This site on a bifunctional nuclease family protein from Bacillota posed a problem of mixed chemistry. Its strands carried an arginine and an aspartate beside nonpolar side chains, so an antibody had to cover greasy surface while accommodating opposite charges and exposed backbone. Every structure and outcome here was computed, and none was confirmed by experiment.

Target: MVQVTIERVGLDSTTDQGVIILADLSKTTIIPIWVRTLEASAIALPLQGVVPPRPLTHDLLLEVIKKLGAKVVMVLIRELKDEVFYASLVLDVDGEREEIDCRPSDAMALALRAEAPIYVADSVIMEAGIPAEDSQIQ

Starting antibody Fv: VH: QVQLQQWGAGLLKPSETLSLTCAVYGGTLFLEYWSWIRQPPGKGLEWIGEITYGGKTSYNPSLKSRVTMSVDTSKNQFSLKVSSVTAADTAVYFCARDGFGEGGLEVWGKGTTVTVSS VL: QSVLTQPPSASGTPGQRVSISCSGSSSNSGFWFVWWYQQLPGTAPKLLIFFDDHRPSGVPDRFSGSKSGTSASLAISGLRSEDEADYYCAASESGFSTVVFGTGTKVTVL

Predicted complex (target, then binder):
Amino acid sequence: MVQVTIERVGLDSTTDQGVIILADLSKTTIIPIWVRTLEASAIALPLQGVVPPRPLTHDLLLEVIKKLGAKVVMVLIRELKDEVFYASLVLDVDGEREEIDCRPSDAMALALRAEAPIYVADSVIMEAGIPAEDSQIQ
Amino acid sequence: QVQLQQWGAGLLKPSETLSLTCAVYGGTLFLEYWSWIRQPPGKGLEWIGEITYGGKTSYNPSLKSRVTMSVDTSKNQFSLKVSSVTAADTAVYFCARDGFGEGGLEVWGKGTTVTVSS
Amino acid sequence: QSVLTQPPSASGTPGQRVSISCSGSSSNSGFWFVWWYQQLPGTAPKLLIFFDDHRPSGVPDRFSGSKSGTSASLAISGLRSEDEADYYCAASESGFSTVVFGTGTKVTVL
Repeated sequence: MVQVTIERVGLDSTTDQGVIILADLSKTTIIPIWVRTLEASAIALPLQGVVPPRPLTHDLLLEVIKKLGAKVVMVLIRELKDEVFYASLVLDVDGEREEIDCRPSDAMALALRAEAPIYVADSVIMEAGIPAEDSQIQ
Repeated sequence: QVQLQQWGAGLLKPSETLSLTCAVYGGTLFLEYWSWIRQPPGKGLEWIGEITYGGKTSYNPSLKSRVTMSVDTSKNQFSLKVSSVTAADTAVYFCARDGFGEGGLEVWGKGTTVTVSS
Repeated sequence: QSVLTQPPSASGTPGQRVSISCSGSSSNSGFWFVWWYQQLPGTAPKLLIFFDDHRPSGVPDRFSGSKSGTSASLAISGLRSEDEADYYCAASESGFSTVVFGTGTKVTVL
């Protein structure tokens, strides 16, 4: 698996379209993930440093995880099947790792708030990754 | 439909600061990306920079030392300042909604002509 | 610095196909995606193509984008007199820190 960062979250509320642009740490491969604006906004808020006046769903979810004594270890975008991306939220619960299936958008929204690393499986890189050399005009 | 209105001083002397404002109607700044682009007379387009609703900026490296962008969420407006102008800054300046997907970059202001005297 | 090079002009007669190339060099790691804009005289640019080959709603299907090897291309099929305009490619440098516009192409309908 390859560690990635969120390079950009684009959204257009008039068309209900959003895109999450992931890149590996060397920025030689990118993975675009198309989502709806609501999903994109949950990621864009922490990236833009916008602090809502009341905790939103992902803020609350992280607080619940913490109050139960668990820690967000990492998130993994593990599979692309039939143009749908699947993700895992990996928790540490009393010294044991627990894996929870979720949407990539929710996984990434939690990872940003928890300051946890984001990974993409090698199979997803092979299917959806765009190497800089293949995407470049030269 | 989203519409952009832009205004600012059109005639400047060298060393002055260019200041332009763009207002958003029929939409909101919320979490979207907003850009300034310029076009010198008879020449091509040059991207100046972008700003998010949250105030995060990215600037053209060749202009970065002189450019400041800001957002005023209470007025649904975003602004451009270019310091220490010269004749090379004479251009038409456009504001635009910068997004990914259908219609994101389709919305441009009409342009503001800025002339820097010799 | 990073430059996207286009031919300065292109021409055709009504009904013909005109293609405009966009080729780049980057001082860093290159360009990821290409956008295309149409600028009619005295107006602001209009988006024609985004993410290499996607067409926004309302743009006629006679406009198409493609990317092959080291260059991107805009094609105008079924050329019409209203297509006489300046055309610009644009791309983000790697890391999405800057946007670069192409040098521009004036399309003339003969």

Numbering is sequential along each chain. Antibody residues are marked heavy or light, and all others belong to the target. Initially, the heavy chain covered the strand from Arg8 to Asp12 and the helix bearing Gln48, while the light chain reached Ile30, Trp34 and Ile130.

## Variant 1: Light 30 and 52

Light Gly30 to Arg and light Asp52 to Asn replaced two residues without lasting target contacts. Computed binding went up, and this variant became the incumbent. The pose shifted, and the arginine formed a salt bridge with Asp134 while the asparagine stayed unengaged. The added positive charge may have helped, but neither swap was tested alone.

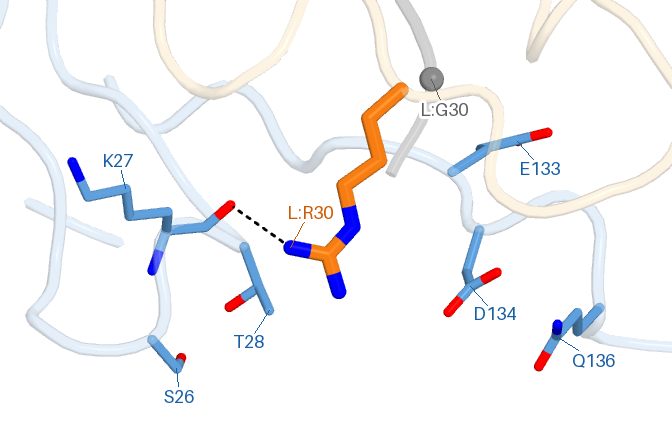
Light Gly30 to Arg near Lys27 and Asp134, with the old residue gray, the new one orange and target residues blue. Each close-up shows one of several predicted models, with close polar atoms joined by dashes; the text counts only contacts that most of the models share.

## Variant 2: Heavy 102

Heavy Glu102 to Leu changed a CDR-H3 residue that only grazed Gln17. Computed binding rose sharply, and the swap was kept. The leucine settled against Arg8 and Ile21, and the backbone of heavy Gly101 gained a hydrogen bond to Arg8. A nonpolar side chain probably suited the isoleucine and the arginine's hydrocarbon stem, without the cost of stripping water from a carboxylate.

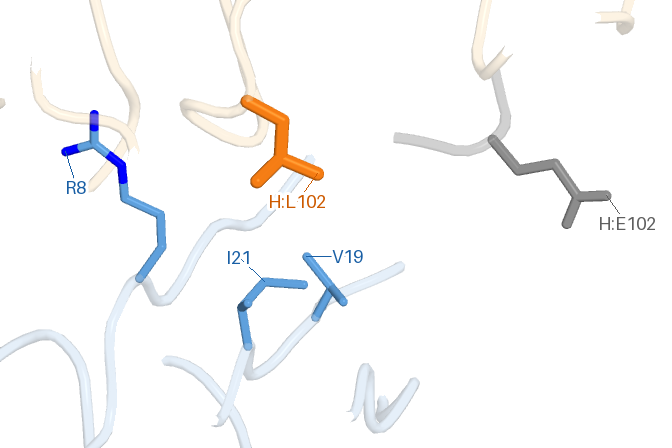
Heavy Glu102 to Leu near Arg8, Val19 and Ile21, with the old binder overlaid on the new pose.

## Variant 3: Heavy 52 and 99, light 53

Heavy Thr52 to Asn altered a contact with Gln48, heavy Gly99 to Leu a faint one with Gly10 and Leu11, and light Asp53 to Asn a position without a steady partner. The set was expected to enhance affinity and was carried forward. Heavy Asn52 still met Gln48, and heavy Leu99 lay against Asp12. Nearby, heavy Phe30 reached Leu45 and heavy Lys56 hydrogen-bonded to the Leu47 backbone. Broader coverage may explain the gain, though no single swap could be credited.

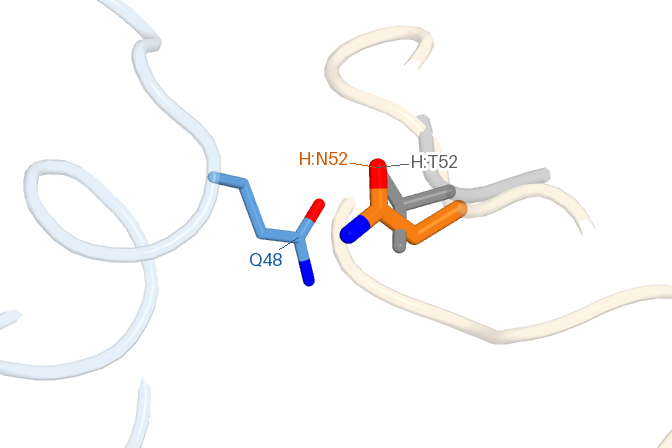
Heavy Thr52 to Asn beside Gln48.

## Variant 4: Heavy 52, 97 and 101

The heavy swaps were Asn52 to Gln, Arg97 to Ser and Gly101 to Ile. The old residues had supplied, respectively, packing against Gln48, a salt bridge to Asp12 and a backbone hydrogen bond to Arg8. Computed binding fell steeply. In a shifted pose, the first contact faded and the other two vanished. New interactions, including a salt bridge from heavy Asp98 to Arg8, apparently could not compensate.

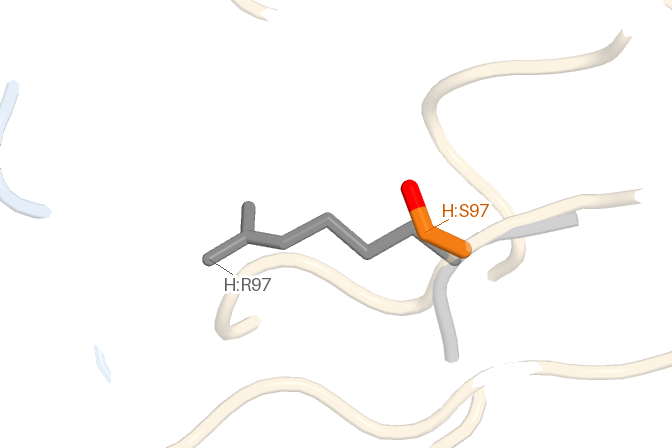
Heavy Arg97 to Ser, with the old binder overlaid on the new pose and no target residue near enough to draw.

## Variant 5: Light 97

Light Ser97 to Thr added a methyl group to a residue that skimmed Arg8. Computed binding held about level, and the incumbent stayed. The threonine remained just as peripheral, probably leaving the methyl little to do.

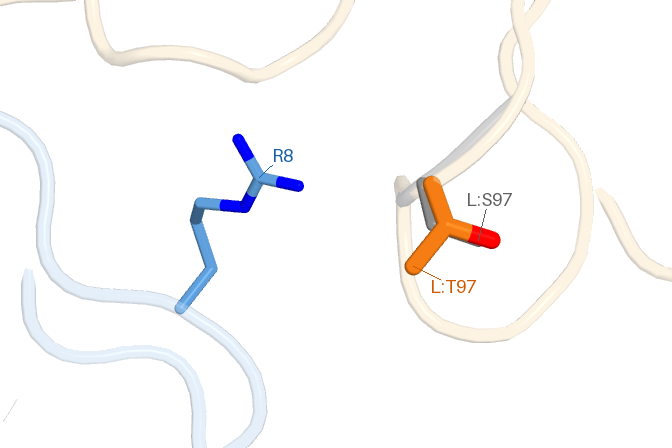
Light Ser97 to Thr near Arg8.

## Variant 6: Heavy 97

Heavy Arg97 to Asp reversed the charge on the salt-bridge partner of Asp12. This was expected to reduce affinity, and it was dropped. The new aspartate found no stable target contact, suggesting that the lost charge pair had been useful.

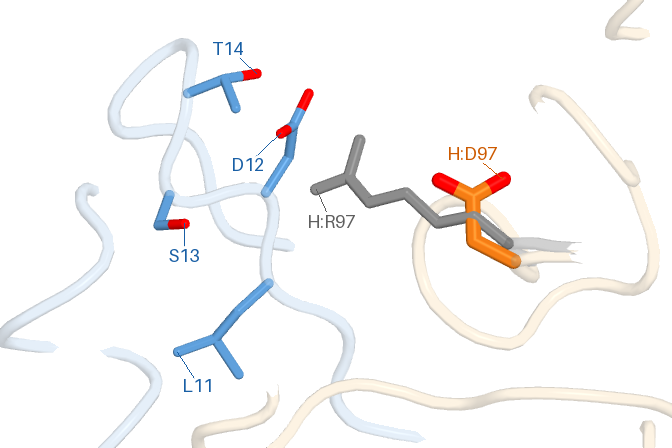
Heavy Arg97 to Asp near Asp12 and Ser13.

## Variant 7: Heavy 52 and 56, light 51

Heavy Asn52 to Leu and heavy Lys56 to Tyr came with light Phe51 to Ile. Both heavy residues had touched Gln48, the lysine also bonding to the Leu47 backbone, while the phenylalanine rested on Trp34. Computed binding went down. All three replacements kept their packing partners, but the bond to Leu47 disappeared. That loss, or poorer packing by the new side chains, could have been responsible.

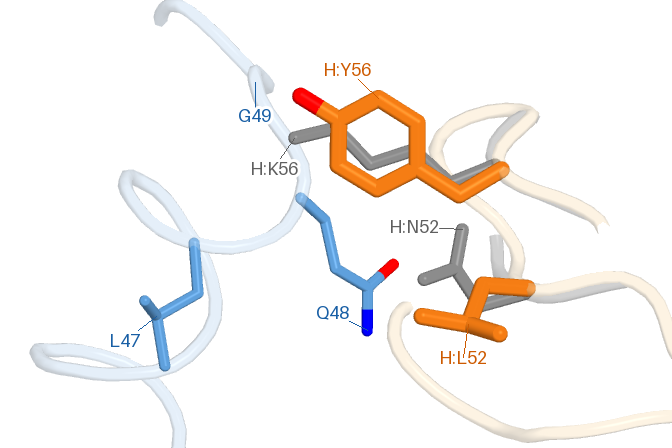
Heavy Lys56 to Tyr and heavy Asn52 to Leu around Leu47 and Gln48.

## Variant 8: Heavy 31, light 32

Heavy Leu31 to Phe enlarged a residue nestled among Leu11, Ser41, Ala44 and Leu45. Light Trp32 to Glu replaced a ring that covered Ile30 and Ile130 through Ala132 and hydrogen-bonded to the Ile130 backbone. Together they were expected to reduce affinity. The glutamate lost that bond along with Pro131 and Ala132. The phenylalanine kept the leucine's contacts, but neighbouring ones were lost, so either swap may have hurt.

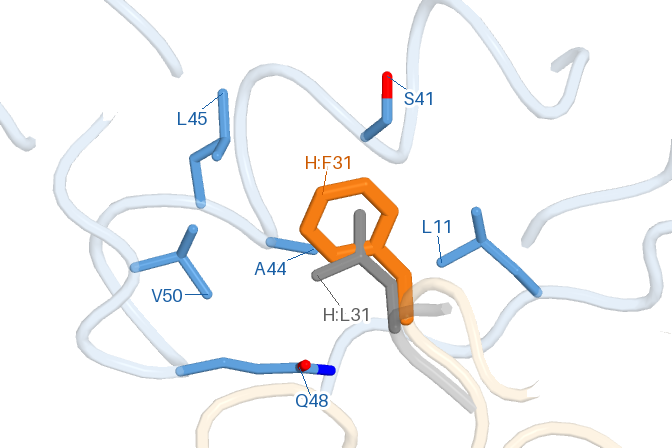
Heavy Leu31 to Phe among Leu11, Ser41, Ala44 and Leu45.

## Variant 9: Heavy 28, 54 and 56

On the heavy chain, Thr28 to Val changed a marginal contact with Ser13, while Gly54 to Tyr and Lys56 to His changed residues hydrogen-bonded to Gln48 and Leu47, respectively. A large drop in computed binding followed. The tyrosine reached Leu45 and Val50, but both bonds were gone, and heavy Phe30 and Leu31 lost Leu45. The bulky ring may have displaced its neighbours from the helix, although it was not tested separately.

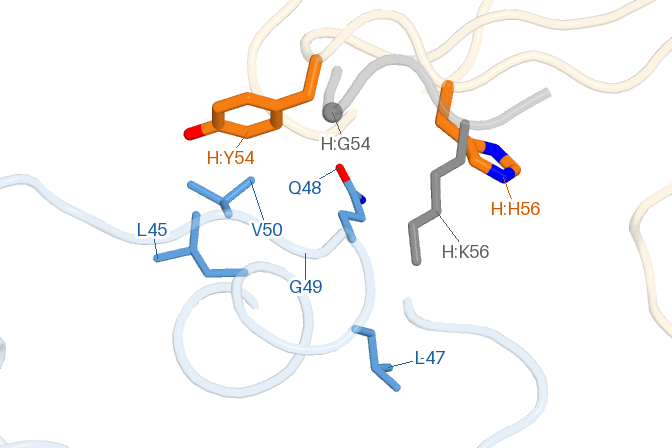
Heavy Gly54 to Tyr and heavy Lys56 to His near Leu45, Gln48 and Val50.

## Variant 10: Heavy 101

Heavy Gly101 to Tyr put a ring on the residue whose backbone bonded to Arg8. Computed binding went far down. The pose moved, the tyrosine merely brushed Arg8, and heavy Tyr33 lost its hydrogen bond to the Val9 backbone. Like the isoleucine in variant 4, this suggested that the loop needed glycine's small size or flexibility.

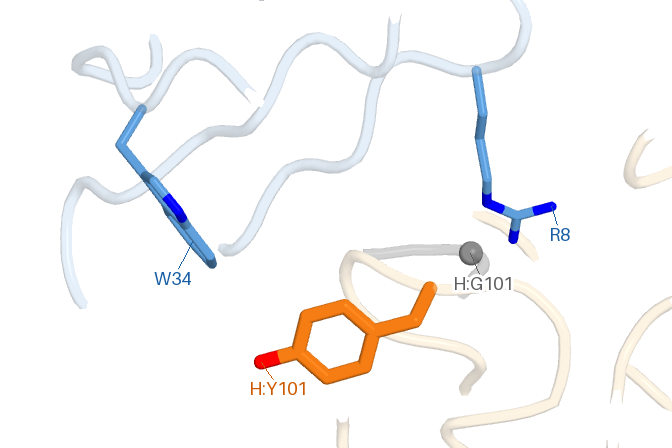
Heavy Gly101 to Tyr near Arg8 and Trp34.

## Variant 11: Heavy 33 and 99

Heavy Tyr33 to Trp was paired with heavy Leu99 to Asn. The tyrosine had lain against Arg8 and bonded to the Val9 backbone, and the leucine had covered Asp12. The pair was expected to reduce affinity. Tryptophan kept Arg8 but, lacking the hydroxyl, lost the bond, while asparagine scarcely reached Asp12. Either loss could have mattered.

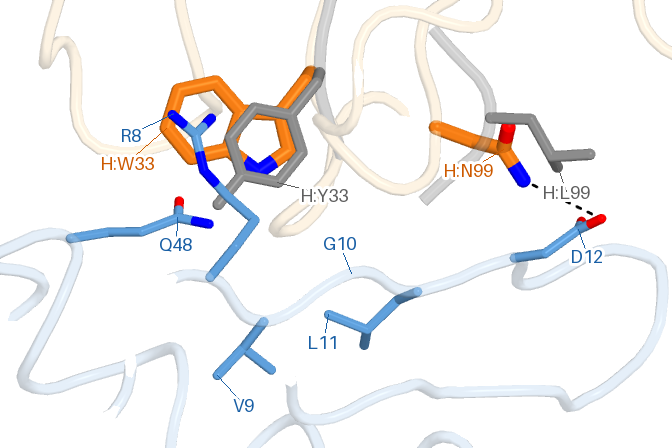
Heavy Tyr33 to Trp and heavy Leu99 to Asn along Arg8 through Asp12.

## Variant 12: Heavy 100, light 32 and 97

Heavy Phe100 to Leu replaced a ring spanning Gly10, Leu11, Asp12, Gln17, Val19 and Trp34. With it came light Trp32 to Tyr at the Ile130 patch and light Ser97 to Gly on the fringe of Arg8. Computed binding dropped substantially. The leucine retained only Gly10 and Val19, and the tyrosine bonded to the backbone of Lys27 instead of Ile130. The pose shifted and heavy Leu31 lost much of its packing, so the damage probably spread beyond the swapped positions.

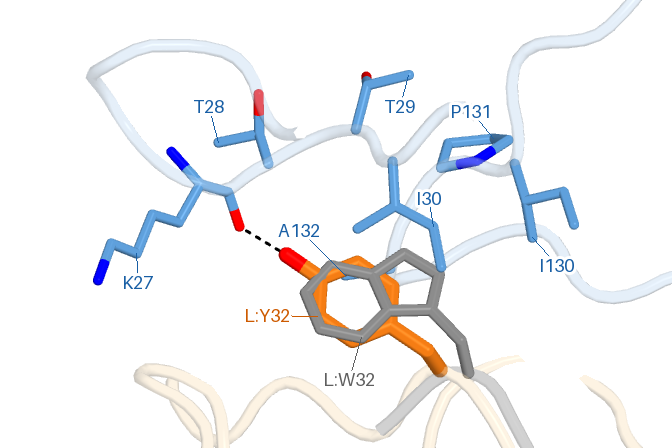
Light Trp32 to Tyr near Lys27, Ile30 and Ile130 through Ala132.

## Variant 13: Heavy 100

Heavy Phe100 to Tyr added a hydroxyl to that same ring over Gly10, Val19 and Trp34. Expected affinity was essentially unchanged, and the incumbent stood. The tyrosine preserved the packing and added a hydrogen bond to Gln17, which perhaps only repaid the bonds given up to water.

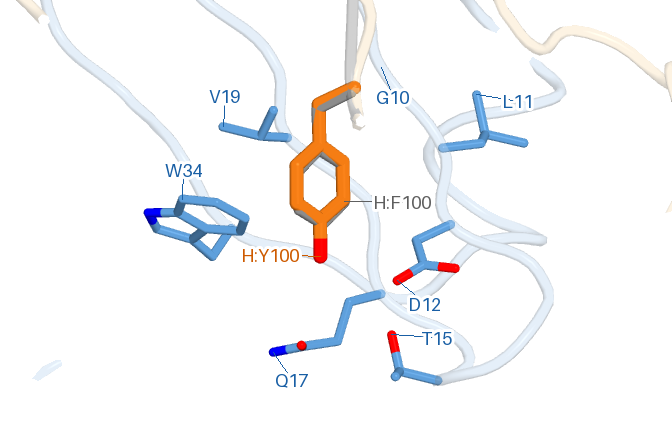
Heavy Phe100 to Tyr among Gly10, Gln17, Val19 and Trp34.

## Variant 14: Heavy 52, 53 and 100

Heavy Asn52 to Ser and heavy Tyr53 to Leu altered residues touching Gln48 and Val50, while heavy Phe100 to Gly removed the ring lying across the strands. The combination was expected to reduce affinity greatly. Serine and leucine kept their packing partners, but the glycine made only glancing contacts, and the backbones at heavy 53 and 54 no longer bonded to Gln48. The missing ring was a plausible cause, though not an isolated one.

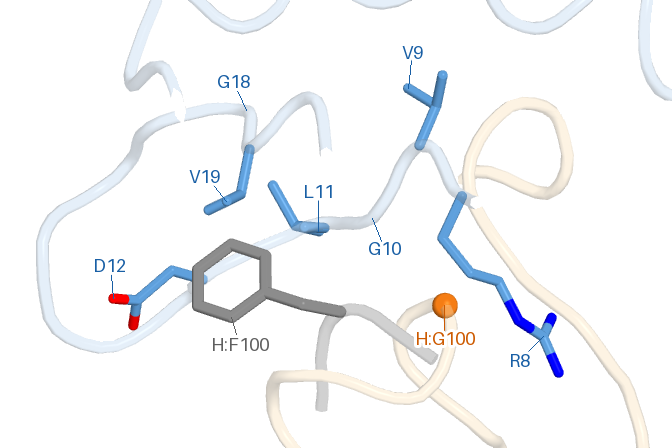
Heavy Phe100 to Gly near Arg8 through Asp12 and Val19.

## Variant 15: Light 28 and 30

Light Asn28 to Asp changed a residue with no regular partner. Light Arg30 to Asn changed one that, in the incumbent, bonded to the Lys27 backbone and touched Ala132. Computed binding hardly moved, and neither swap was kept. The aspartate stayed unengaged and the asparagine only skirted those partners, suggesting that the arginine's contacts were dispensable here.

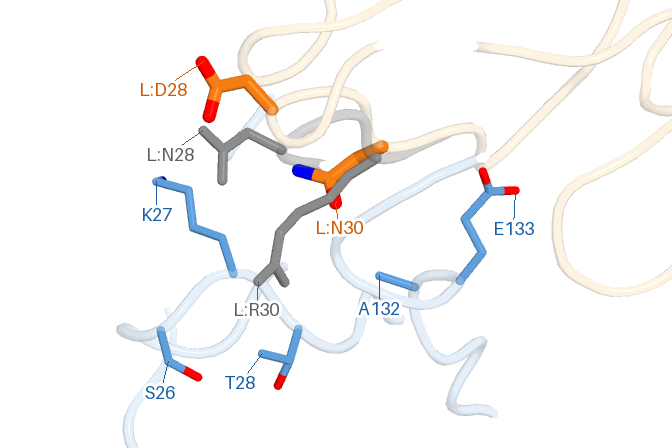
Light Arg30 to Asn and light Asn28 to Asp near Lys27 and Ala132.

## What the predictions favored

Variant 3 was the best design, with computed binding far above the start. It carried heavy Asn52, Leu99 and Leu102, and light Arg30, Asn52 and Asn53.

Final Fv: VH: QVQLQQWGAGLLKPSETLSLTCAVYGGTLFLEYWSWIRQPPGKGLEWIGEINYGGKTSYNPSLKSRVTMSVDTSKNQFSLKVSSVTAADTAVYFCARDLFGLGGLEVWGKGTTVTVSS VL: QSVLTQPPSASGTPGQRVSISCSGSSSNSRFWFVWWYQQLPGTAPKLLIFFNNHRPSGVPDRFSGSKSGTSASLAISGLRSEDEADYYCAASESGFSTVVFGTGTKVTVL

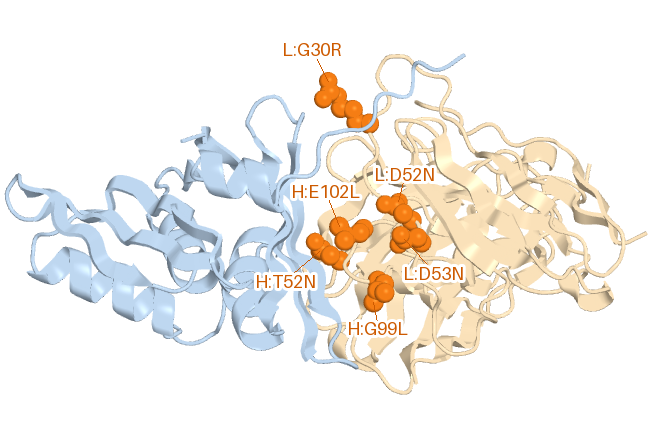
The final complex, with the target pale blue, the binder pale orange and side chains that differ from the start as orange spheres.

The clearest preferences, supported by single swaps, lay in CDR-H3. The predictions favored nonpolar leucine at heavy 102 against Arg8 and Ile21, glycine at heavy 101, and arginine at heavy 97 opposite Asp12. Phenylalanine and tyrosine served about equally at heavy 100.

Combined swaps argued more tentatively for keeping that aromatic ring, together with heavy Leu31 on the helix, heavy Tyr33 bonded to Val9, heavy Gly54 and Lys56 around Gln48, and light Trp32 over Ile30 and Ile130. Light 28, 30 and 97 tolerated some change. The predictions disfavored bulk at heavy 101, acids at heavy 97 or 102, and combinations that shrank the main aromatic contacts or broke hydrogen bonds around the helix.